Researcher: The target is a sigma-70 family RNA polymerase sigma factor from Actinomycetes, possibly only one domain of it.
Target sequence: MGSDLTDRASFEDMYQRHHVLVVKFLWRRLPADAVEDAAAEVFLLAWRGRRQLRGEVLPWLYGIARRVAADVMRQRERASRLGERLRGSTGEAAGPAAEAAALDRASAVHALRGLSVRDREVLMLVSWEGMDVAGAAKVLGCSAATFAVRLHRARRRLERWERLAADERAEVAKSTQAMRLEERTR
Starting binder, a 65-residue minibinder: MENPDYKTPEEAKAMSPEERRAYVREAREAASSPEEREALRQRLLEYPDVLGGEESMYLMFLAAI

This is the structural model for those sequences.
């Protein structure tokens, strides 16, 4: 069942047990330089709201962390657009960090383009955070049935994209082999 | 406990993207128990430091389907 976090000793025990999990959740969603401040904000909000905890601690903490991460990203997107205007523009380039992000995007972009932001969030909760359907649904504030439908759809989209990519690779390999054989028999 | 059969982040970086995808699919299929699936998940959690966020996200999703 849920924990009673009302007194400081109980809250401190919860913090020690969950701090690393919250930090990892944030690290997967935020730039590294924002993670410590965001984690502090999560636990400040958790302390302030500790009497309102219903159910399990981890889904509740991840719900808070999700909101904090969204706020941080909105603030950084606003700042990033200002920085781009000041630099005058060539493709978000701000040196090595922008180049590394571009390389990451190139290596994974094709694989992920069939997934919406919502699909990715759903998959992250079950994969990266290792949550079951009931816990992940509590993080998102939806029913377990709604989450299960979203998860099923996200999985099907990823599987379909993987199959299409595999079929495309197979067609390329056949064309290359036929071209080589044609060259040899010429 | 969870370990020797799963590639380190550095070993995975040395593979082509196609090889990584094949490896992760095989590892997921071989991981038949909840404990084995959790061990694979824990190893893949190490990948972003070396492979970057988007590639690591894709590989983790492959392990989850």
């Amino acid at each position: 069942m849920g924990s009673d976090l009302t007194d400081r000793a109980s809250f401190e025990d919860m913090y020690q047990r969950h701090h690393v999990l919250v930090v990892k959740f944030l690290w997967r969603r935020l730039p590294a330089d924002a993670v410590e401040d965001a984690a502090a904000e999560v636990f400040l909000l958790a302390w302030r709201g500790r009497r309102q905890l219903r159910g399990e601690v981890l889904p509740w903490l991840y719900g808070i962390a999700r909101r904090v991460a969204a706020d941080v990203m909105r603030q950084r997107e606003r700042a990033s657009r200002l920085g781009e205007r000041l630099r005058g523009s060539t493709g978000e380039a701000a040196g090595p960090a922008a180049e590394a992000a571009a390389l990451d995007r190139a290596s994974a972009v094709h694989a992920l383009r069939g997934l919406s932001v919502r699909d990715r969030e759903v998959l992250m909760l079950v994969s990266w955070e290792g949550m079951d359907v009931a816990g992940a649904a509590k993080v998102l504030g939806c029913s377990a049935a709604t989450f299960a439908v979203r998860l099923h759809r996200a999985r099907r989209r990823l599987e379909r994209w993987e199959r299409l990519a595999a079929d495309e690779r197979a067609e390329v390999a056949k064309s290359t082999q036929a071209m080589r054989l044609e060259e040899r028999t010429r | 406990m969870e370990n020797p059969d799963y590639k380190t982040p550095e070993e995975a970086k040395a593979m082509s993207p196609e090889e990584r995808r094949a490896y992760v699919r095989e590892a997921r299929e071989a991981a038949s128990s909840p404990e084995e699936r959790e061990a694979l998940r824990q190893r893949l959690l190490e990948y972003p430091d070396v492979l970057g966020g988007e590639e690591s996200m894709y590989l983790m999703f492959l392990a989850a389907i």

Modeller: Everything said here about structure or binding is computed, read from a structure prediction model's scoring of the interface; none of it is measured.

Researcher: The first design combines R41H, E55F and F61L. What do the old residues do?

Modeller: R41, on the binder's helix 3, hydrogen-bonds to the backbone of target S127 and W128 and rests against S127 and G130. E55, on helix 4, has no steady contact. F61, also on helix 4, fills a pocket formed by target L112, L115, R120, L123, M124 and L158. Together the substitutions are predicted to be damaging, so the starting design remains the running best. The model no longer places the binder confidently, so new contacts can't be read. One likely factor is that leucine, smaller than phenylalanine and not aromatic, fills the pocket less well, but the three changes aren't separated.

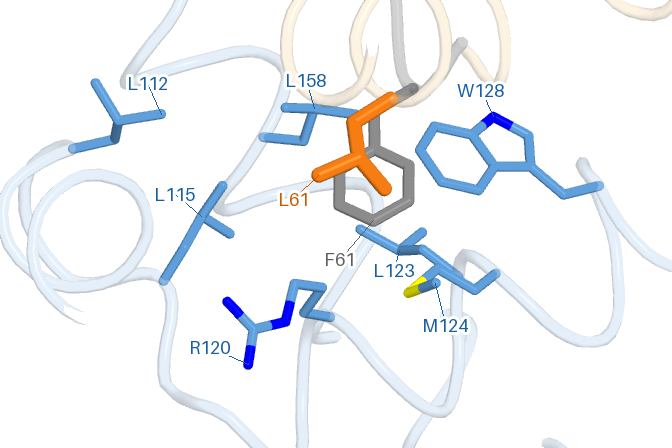
F61L beside target residues L112, L115, R120, L123, M124, W128 and L158, with the old side chain in gray, the new one in orange and the target in blue. In every panel, a dashed line is a polar contact in that particular model; the text counts only contacts that most of the models share.

Researcher: What about R41F, G52Y and E54N, again on the starting design?

Modeller: R41 has the backbone hydrogen bonds just described. G52, in the loop before helix 4, touches nothing steadily, and E54, early in helix 4, only grazes target D104, R105, A108 and V109. This design is predicted to be damaging too, and it isn't carried forward. Its placement is also uncertain. Phenylalanine's side chain can't hydrogen-bond as arginine's does, which may be part of the cost.

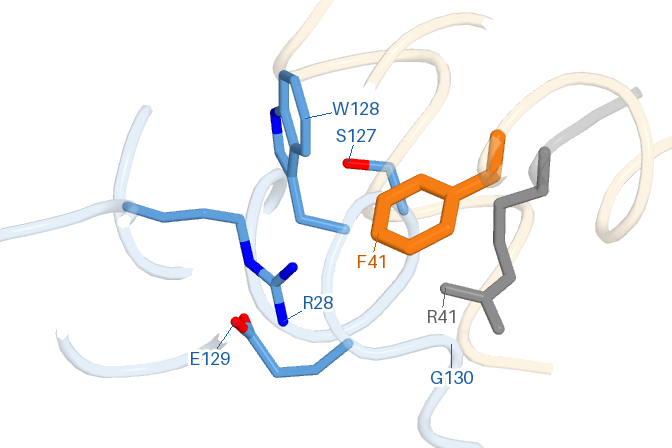
R41F near target residues R28, S127, W128, E129 and G130, with the variant laid onto the earlier design's pose.

Researcher: Next, E54Q, M60F and F61Y. M60 is new to us.

Modeller: M60 is on helix 4 and covers target S127 and W128. E54 is the grazing residue, and F61 is the one in the greasy pocket. The model predicts a damaging result, and the starting design still leads. With no trustworthy pose, the contacts can't divide the blame. Tyrosine does bring a polar hydroxyl to a largely hydrophobic pocket, which may count against F61Y.

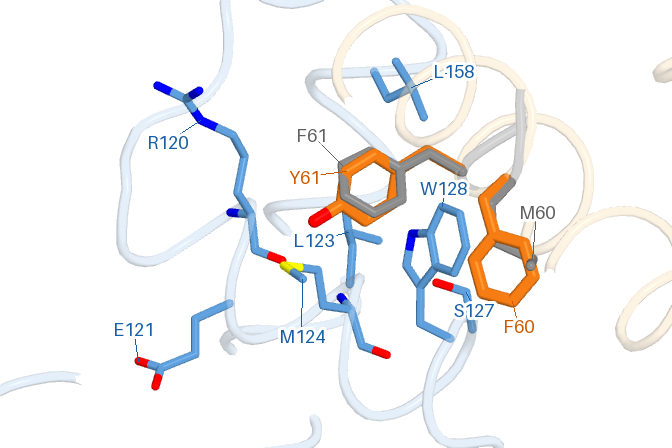
M60F and F61Y near target residues R120, E121, L123, M124, S127, W128 and L158, with the variant laid onto the earlier design's pose.

Researcher: Now D49A with Y58S.

Modeller: D49, on helix 3, has no steady contact in this design. Y58, on helix 4, lies against target A111, L112, L158 and E162 and hydrogen-bonds to E162. The pair is predicted to be damaging and is dropped, again without a pose to rely on. Serine is much smaller than tyrosine, so lost contact area at position 58 is a plausible cause, though D49A can't be excluded.

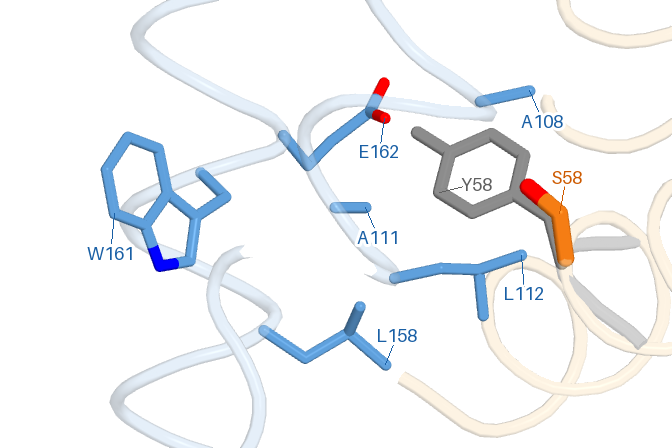
Y58S near target residues A108, A111, L112, L158, W161 and E162.

Researcher: Then P48E, M60L and A64L together. What are they replacing?

Modeller: P48, on helix 3, touches target W128. M60 covers S127 and W128. A64, near the end of helix 4, touches S127, while its backbone hydrogen-bonds to R155. This combination is predicted to be strongly advantageous and becomes the running best. E48 now forms a salt bridge with target R28 and also touches W27. L64 reaches L123, V126 and S127 and keeps the backbone bond, while L60 retains only W128. The likely gain is a charge pair at 48 and a larger hydrophobic side chain at 64, but no design here tests them apart.

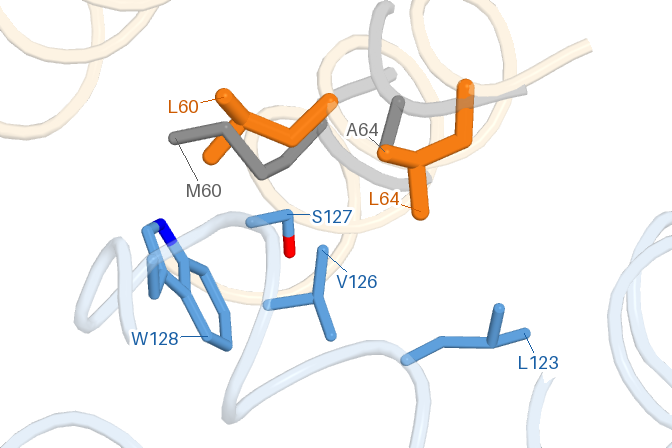
M60L and A64L near target residues L123, V126, S127 and W128.

Researcher: On that design, N3L and D5E.

Modeller: Both positions lie in the loop at the binder's start, and neither old residue steadily touches the target. The pair is predicted to be advantageous, and both substitutions are kept. Yet L3 and E5 make no steady contact either. Elsewhere, R21 gains contact with target R169 and Y58 with E162. The contacts don't explain why changes so far away would help.

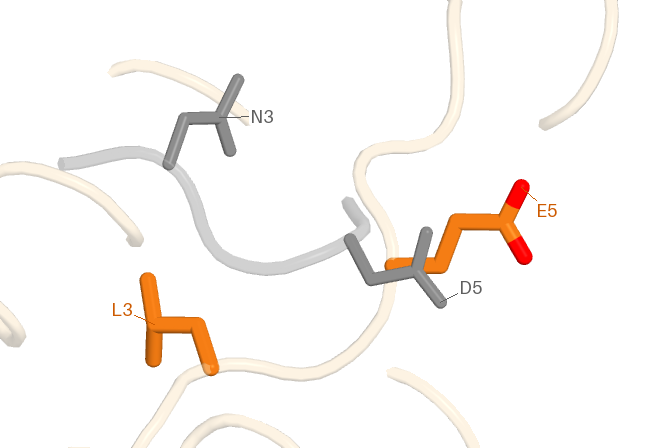
N3L and D5E, with the old binder laid onto the new pose and no target residue close enough to be drawn.

Researcher: What happens with G53S and L60F?

Modeller: G53, at the start of helix 4, only brushes target W27 and W128, while L60 rests on S127 and W128. The design is predicted to be advantageous and becomes the new running best. S53 now sits against W27, and F60 covers the same two residues as L60 did. E48 adds a salt bridge with K24 and a hydrogen bond to W128, and S56 touches W128. In exchange, R41 gives up its contacts with S127 but keeps the hydrogen bond to W128's backbone, and L45 leaves W128. An aromatic ring at 60 may suit the tryptophan, though G53S shares the credit.

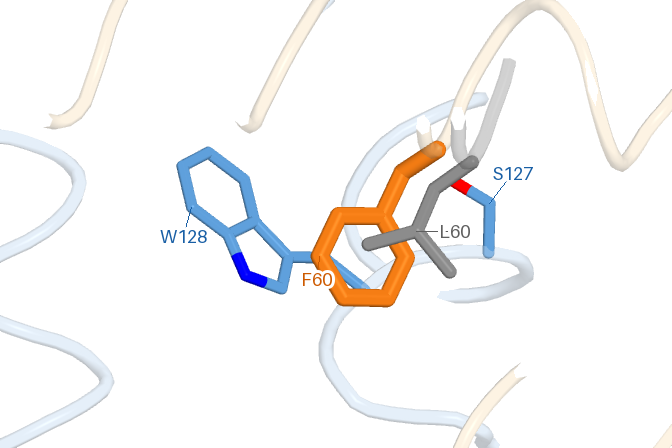
L60F against target residues S127 and W128.

Researcher: E48Q comes with F60L, which puts leucine back at 60. What is at stake?

Modeller: E48 has salt bridges with target K24 and R28, contact with W27 and a hydrogen bond to W128. F60 covers S127 and W128. The change is predicted to be damaging, so E48 and F60 stay. Q48 still touches W27 and W128 but has no salt bridge, and D49's own salt bridge with K24 disappears. R41 recovers its S127 contacts, evidently without making up the difference. Neutral glutamine can't pair with the two basic residues as glutamate does, which probably matters, although F60L contributes an unknown share.

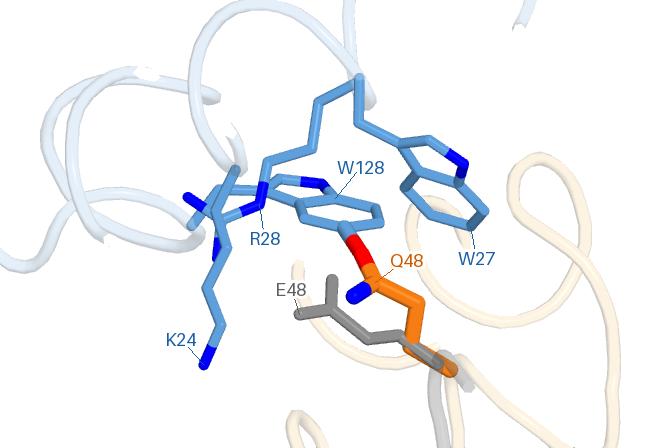
E48Q near target residues K24, W27, R28 and W128.

Researcher: R25L and E54I would make two charged positions greasy. What do they do now?

Modeller: R25, on helix 2, has a salt bridge with target E162 but also lies near R169, a like charge. E54 has slight contact with V109 and L112. The pair is predicted to be damaging and is set aside. I54 does gain contact with R105, V109 and L112, but L25 touches nothing steadily. R21 picks up a salt bridge with E162. Losing R25's charge pair may outweigh the added hydrophobic contact, but the two substitutions aren't tested separately.

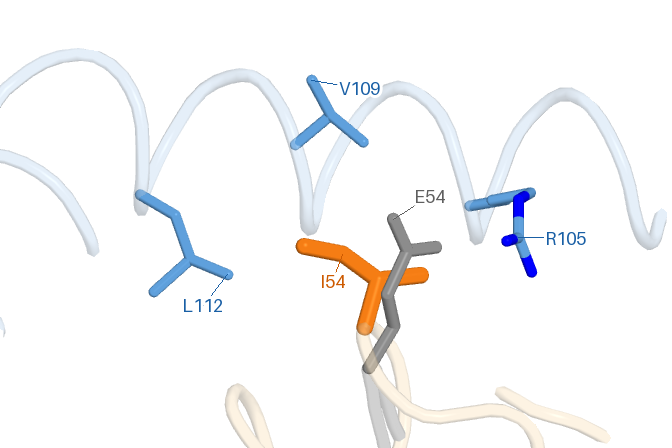
E54I near target residues R105, V109 and L112.

Researcher: And R41W, M57L and F61Q?

Modeller: R41 hydrogen-bonds to the backbone of W128 and touches G130. M57, on helix 4, contacts L112, M124 and W128. F61 still occupies its pocket. The prediction is strongly damaging, and the running best is unchanged. The model has no dependable placement for this variant. Polar glutamine in a mostly hydrophobic pocket is one likely problem, but the other two changes may add to it.

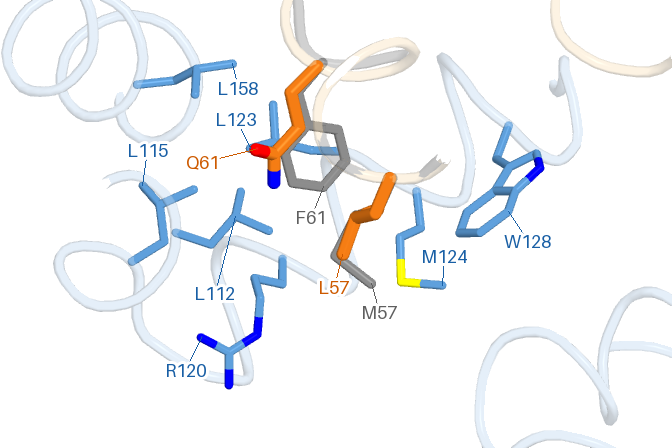
M57L and F61Q near target residues L112, L115, R120, L123, M124, W128 and L158, with the variant laid onto the earlier design's pose.

Researcher: E48G and I65V next.

Modeller: E48 holds the salt bridges with K24 and R28. I65, in the loop at the binder's end, rests against target L158, E159 and E162. This design is predicted to be strongly damaging, and both old residues are retained. The new pose isn't reliable. Glycine has no side chain to carry a charge, so the lost salt bridges are the likelier cause; valine is only slightly smaller than isoleucine.

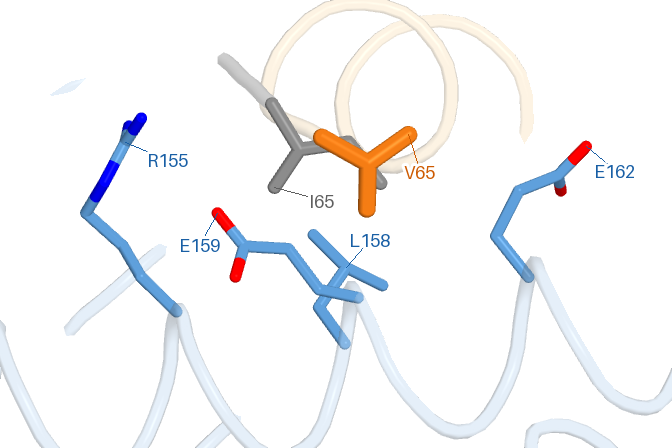
I65V near target residues R155, L158, E159 and E162.

Researcher: Y58M and F60T?

Modeller: Y58 touches A108 and A111 and hydrogen-bonds to E162, and F60 covers S127 and W128. Together the substitutions are predicted to be strongly damaging, so neither is adopted. This time the pose can be read: M58 touches only L112 and has lost the bond to E162, while T60 keeps only W128. E48's hydrogen bond to W128 goes too, as do the contacts of S53 with W27 and S56 with W128. Probably both positions suffer from losing an aromatic ring, but their shares are unknown.

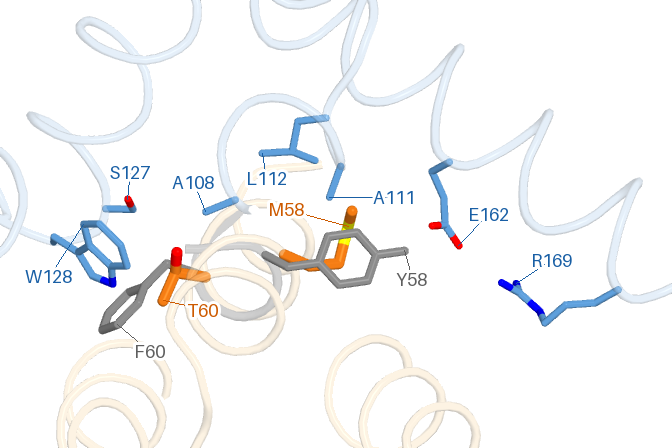
Y58M and F60T near target residues A108, A111, L112, S127, W128, E162 and R169.

Researcher: R21D, E54I and F61E?

Modeller: R21, on helix 2, lies against target R169 despite the like charge. E54 has its slight contact with V109 and L112, and F61 fills the pocket. The outcome is predicted to be strongly damaging, and the running best holds. No confident placement emerges. R21D could in principle ease the repulsion with R169, but F61E puts a negative charge among mostly hydrophobic residues, which is likely to be costly.

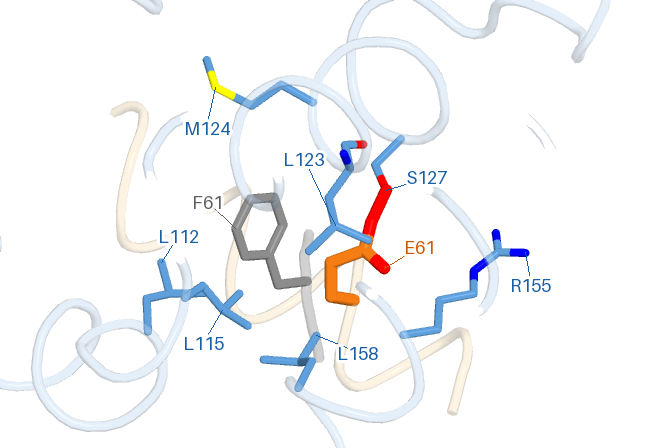
F61E near target residues L112, L115, L123, M124, S127, R155 and L158.

Researcher: Now R41G, E54R and F60Q.

Modeller: R41 has its bond to W128's backbone, E54 its slight touch on V109 and L112, and F60 its cover over S127 and W128. The three are predicted to be strongly damaging and are rejected. G41 has no steady contact, and R54 only grazes A108. Q60 still reaches S127 and W128, so contact alone doesn't secure the result. E48 also loses its salt bridge with K24 and its hydrogen bond to W128. Losing arginine's side chain at 41 and aromaticity at 60 may both hurt.

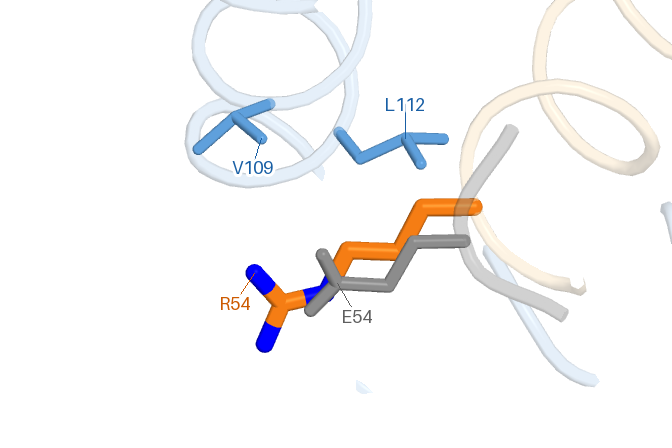
E54R near target residues V109 and L112.

Researcher: Finally, R41E and F60Y.

Modeller: The old residues are the same R41 and F60, at W128 and its neighbours. The pair is predicted to be strongly damaging, and the running best stands. The variant has no reliable pose. Tyrosine keeps the ring at 60, so the charge reversal at 41 is the more obvious suspect, but that remains an inference.

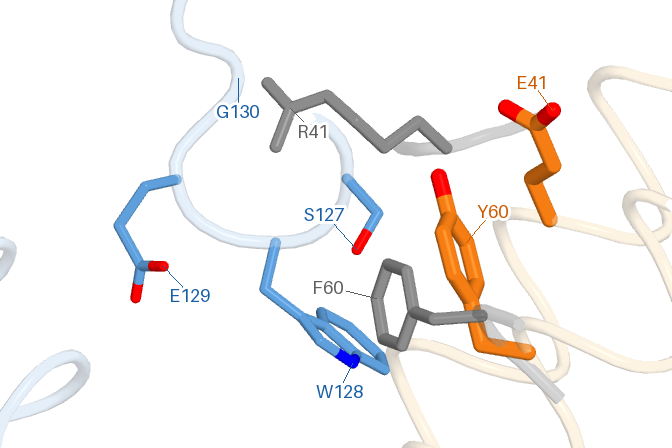
R41E and F60Y near target residues S127, W128, E129 and G130.

Researcher: Which design is best overall?

Modeller: The one reached with G53S and L60F. Relative to the start it carries N3L, D5E, P48E, G53S, M60F and A64L, and it is predicted to be strongly advantageous over that start.
Final binder sequence: MELPEYKTPEEAKAMSPEERRAYVREAREAASSPEEREALRQRLLEYEDVLGSEESMYLFFLALI

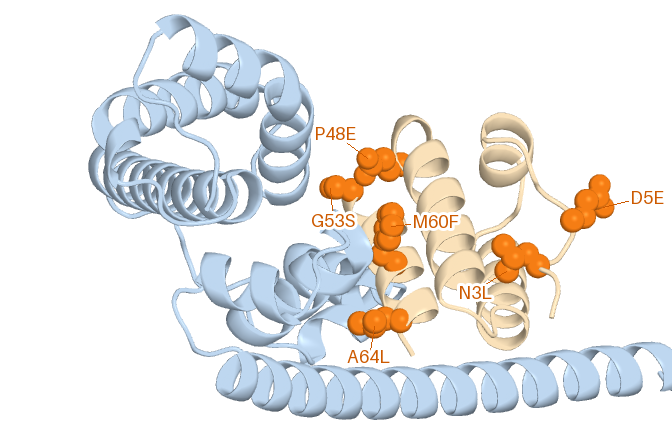
The whole final complex, with the target in pale blue, the binder in pale orange and the side chains that differ from the start as orange spheres.

Researcher: So what does this target want from a binder?

Modeller: The predictions favor a large, purely hydrophobic aromatic at 61, in the pocket lined by L112, L115, L123, M124 and L158. Leucine, tyrosine, glutamine and glutamate there all appear in damaging designs, though always with other changes. At 58 they favor tyrosine, which combines contact with the helix around A111 and a hydrogen bond to E162; serine and methionine both coincide with losses.

Around W27 and W128, phenylalanine suits position 60 in the final design. Leucine also appears in an advantageous design, while threonine, glutamine and tyrosine appear only in damaging ones. M60F also sits in an early damaging design, so its value may depend on its partners. Position 48 favors a negative charge facing K24 and R28: both neutral replacements for glutamate coincide with losses. At 64, leucine adds hydrophobic contact near L123 and S127.

Arginine looks best kept at 41, since histidine, phenylalanine, tryptophan, glycine and glutamate all belong to damaging designs. R25 is worth keeping for its salt bridge with E162. Position 54 offers little: four replacements, even one that gains contact, come in designs predicted to be damaging, but never alone.

What to avoid, then, is polarity or charge in the 61 pocket, loss of the acid at 48, and loss of the arginine at 41. The benefit that comes with N3L and D5E is best treated as unexplained.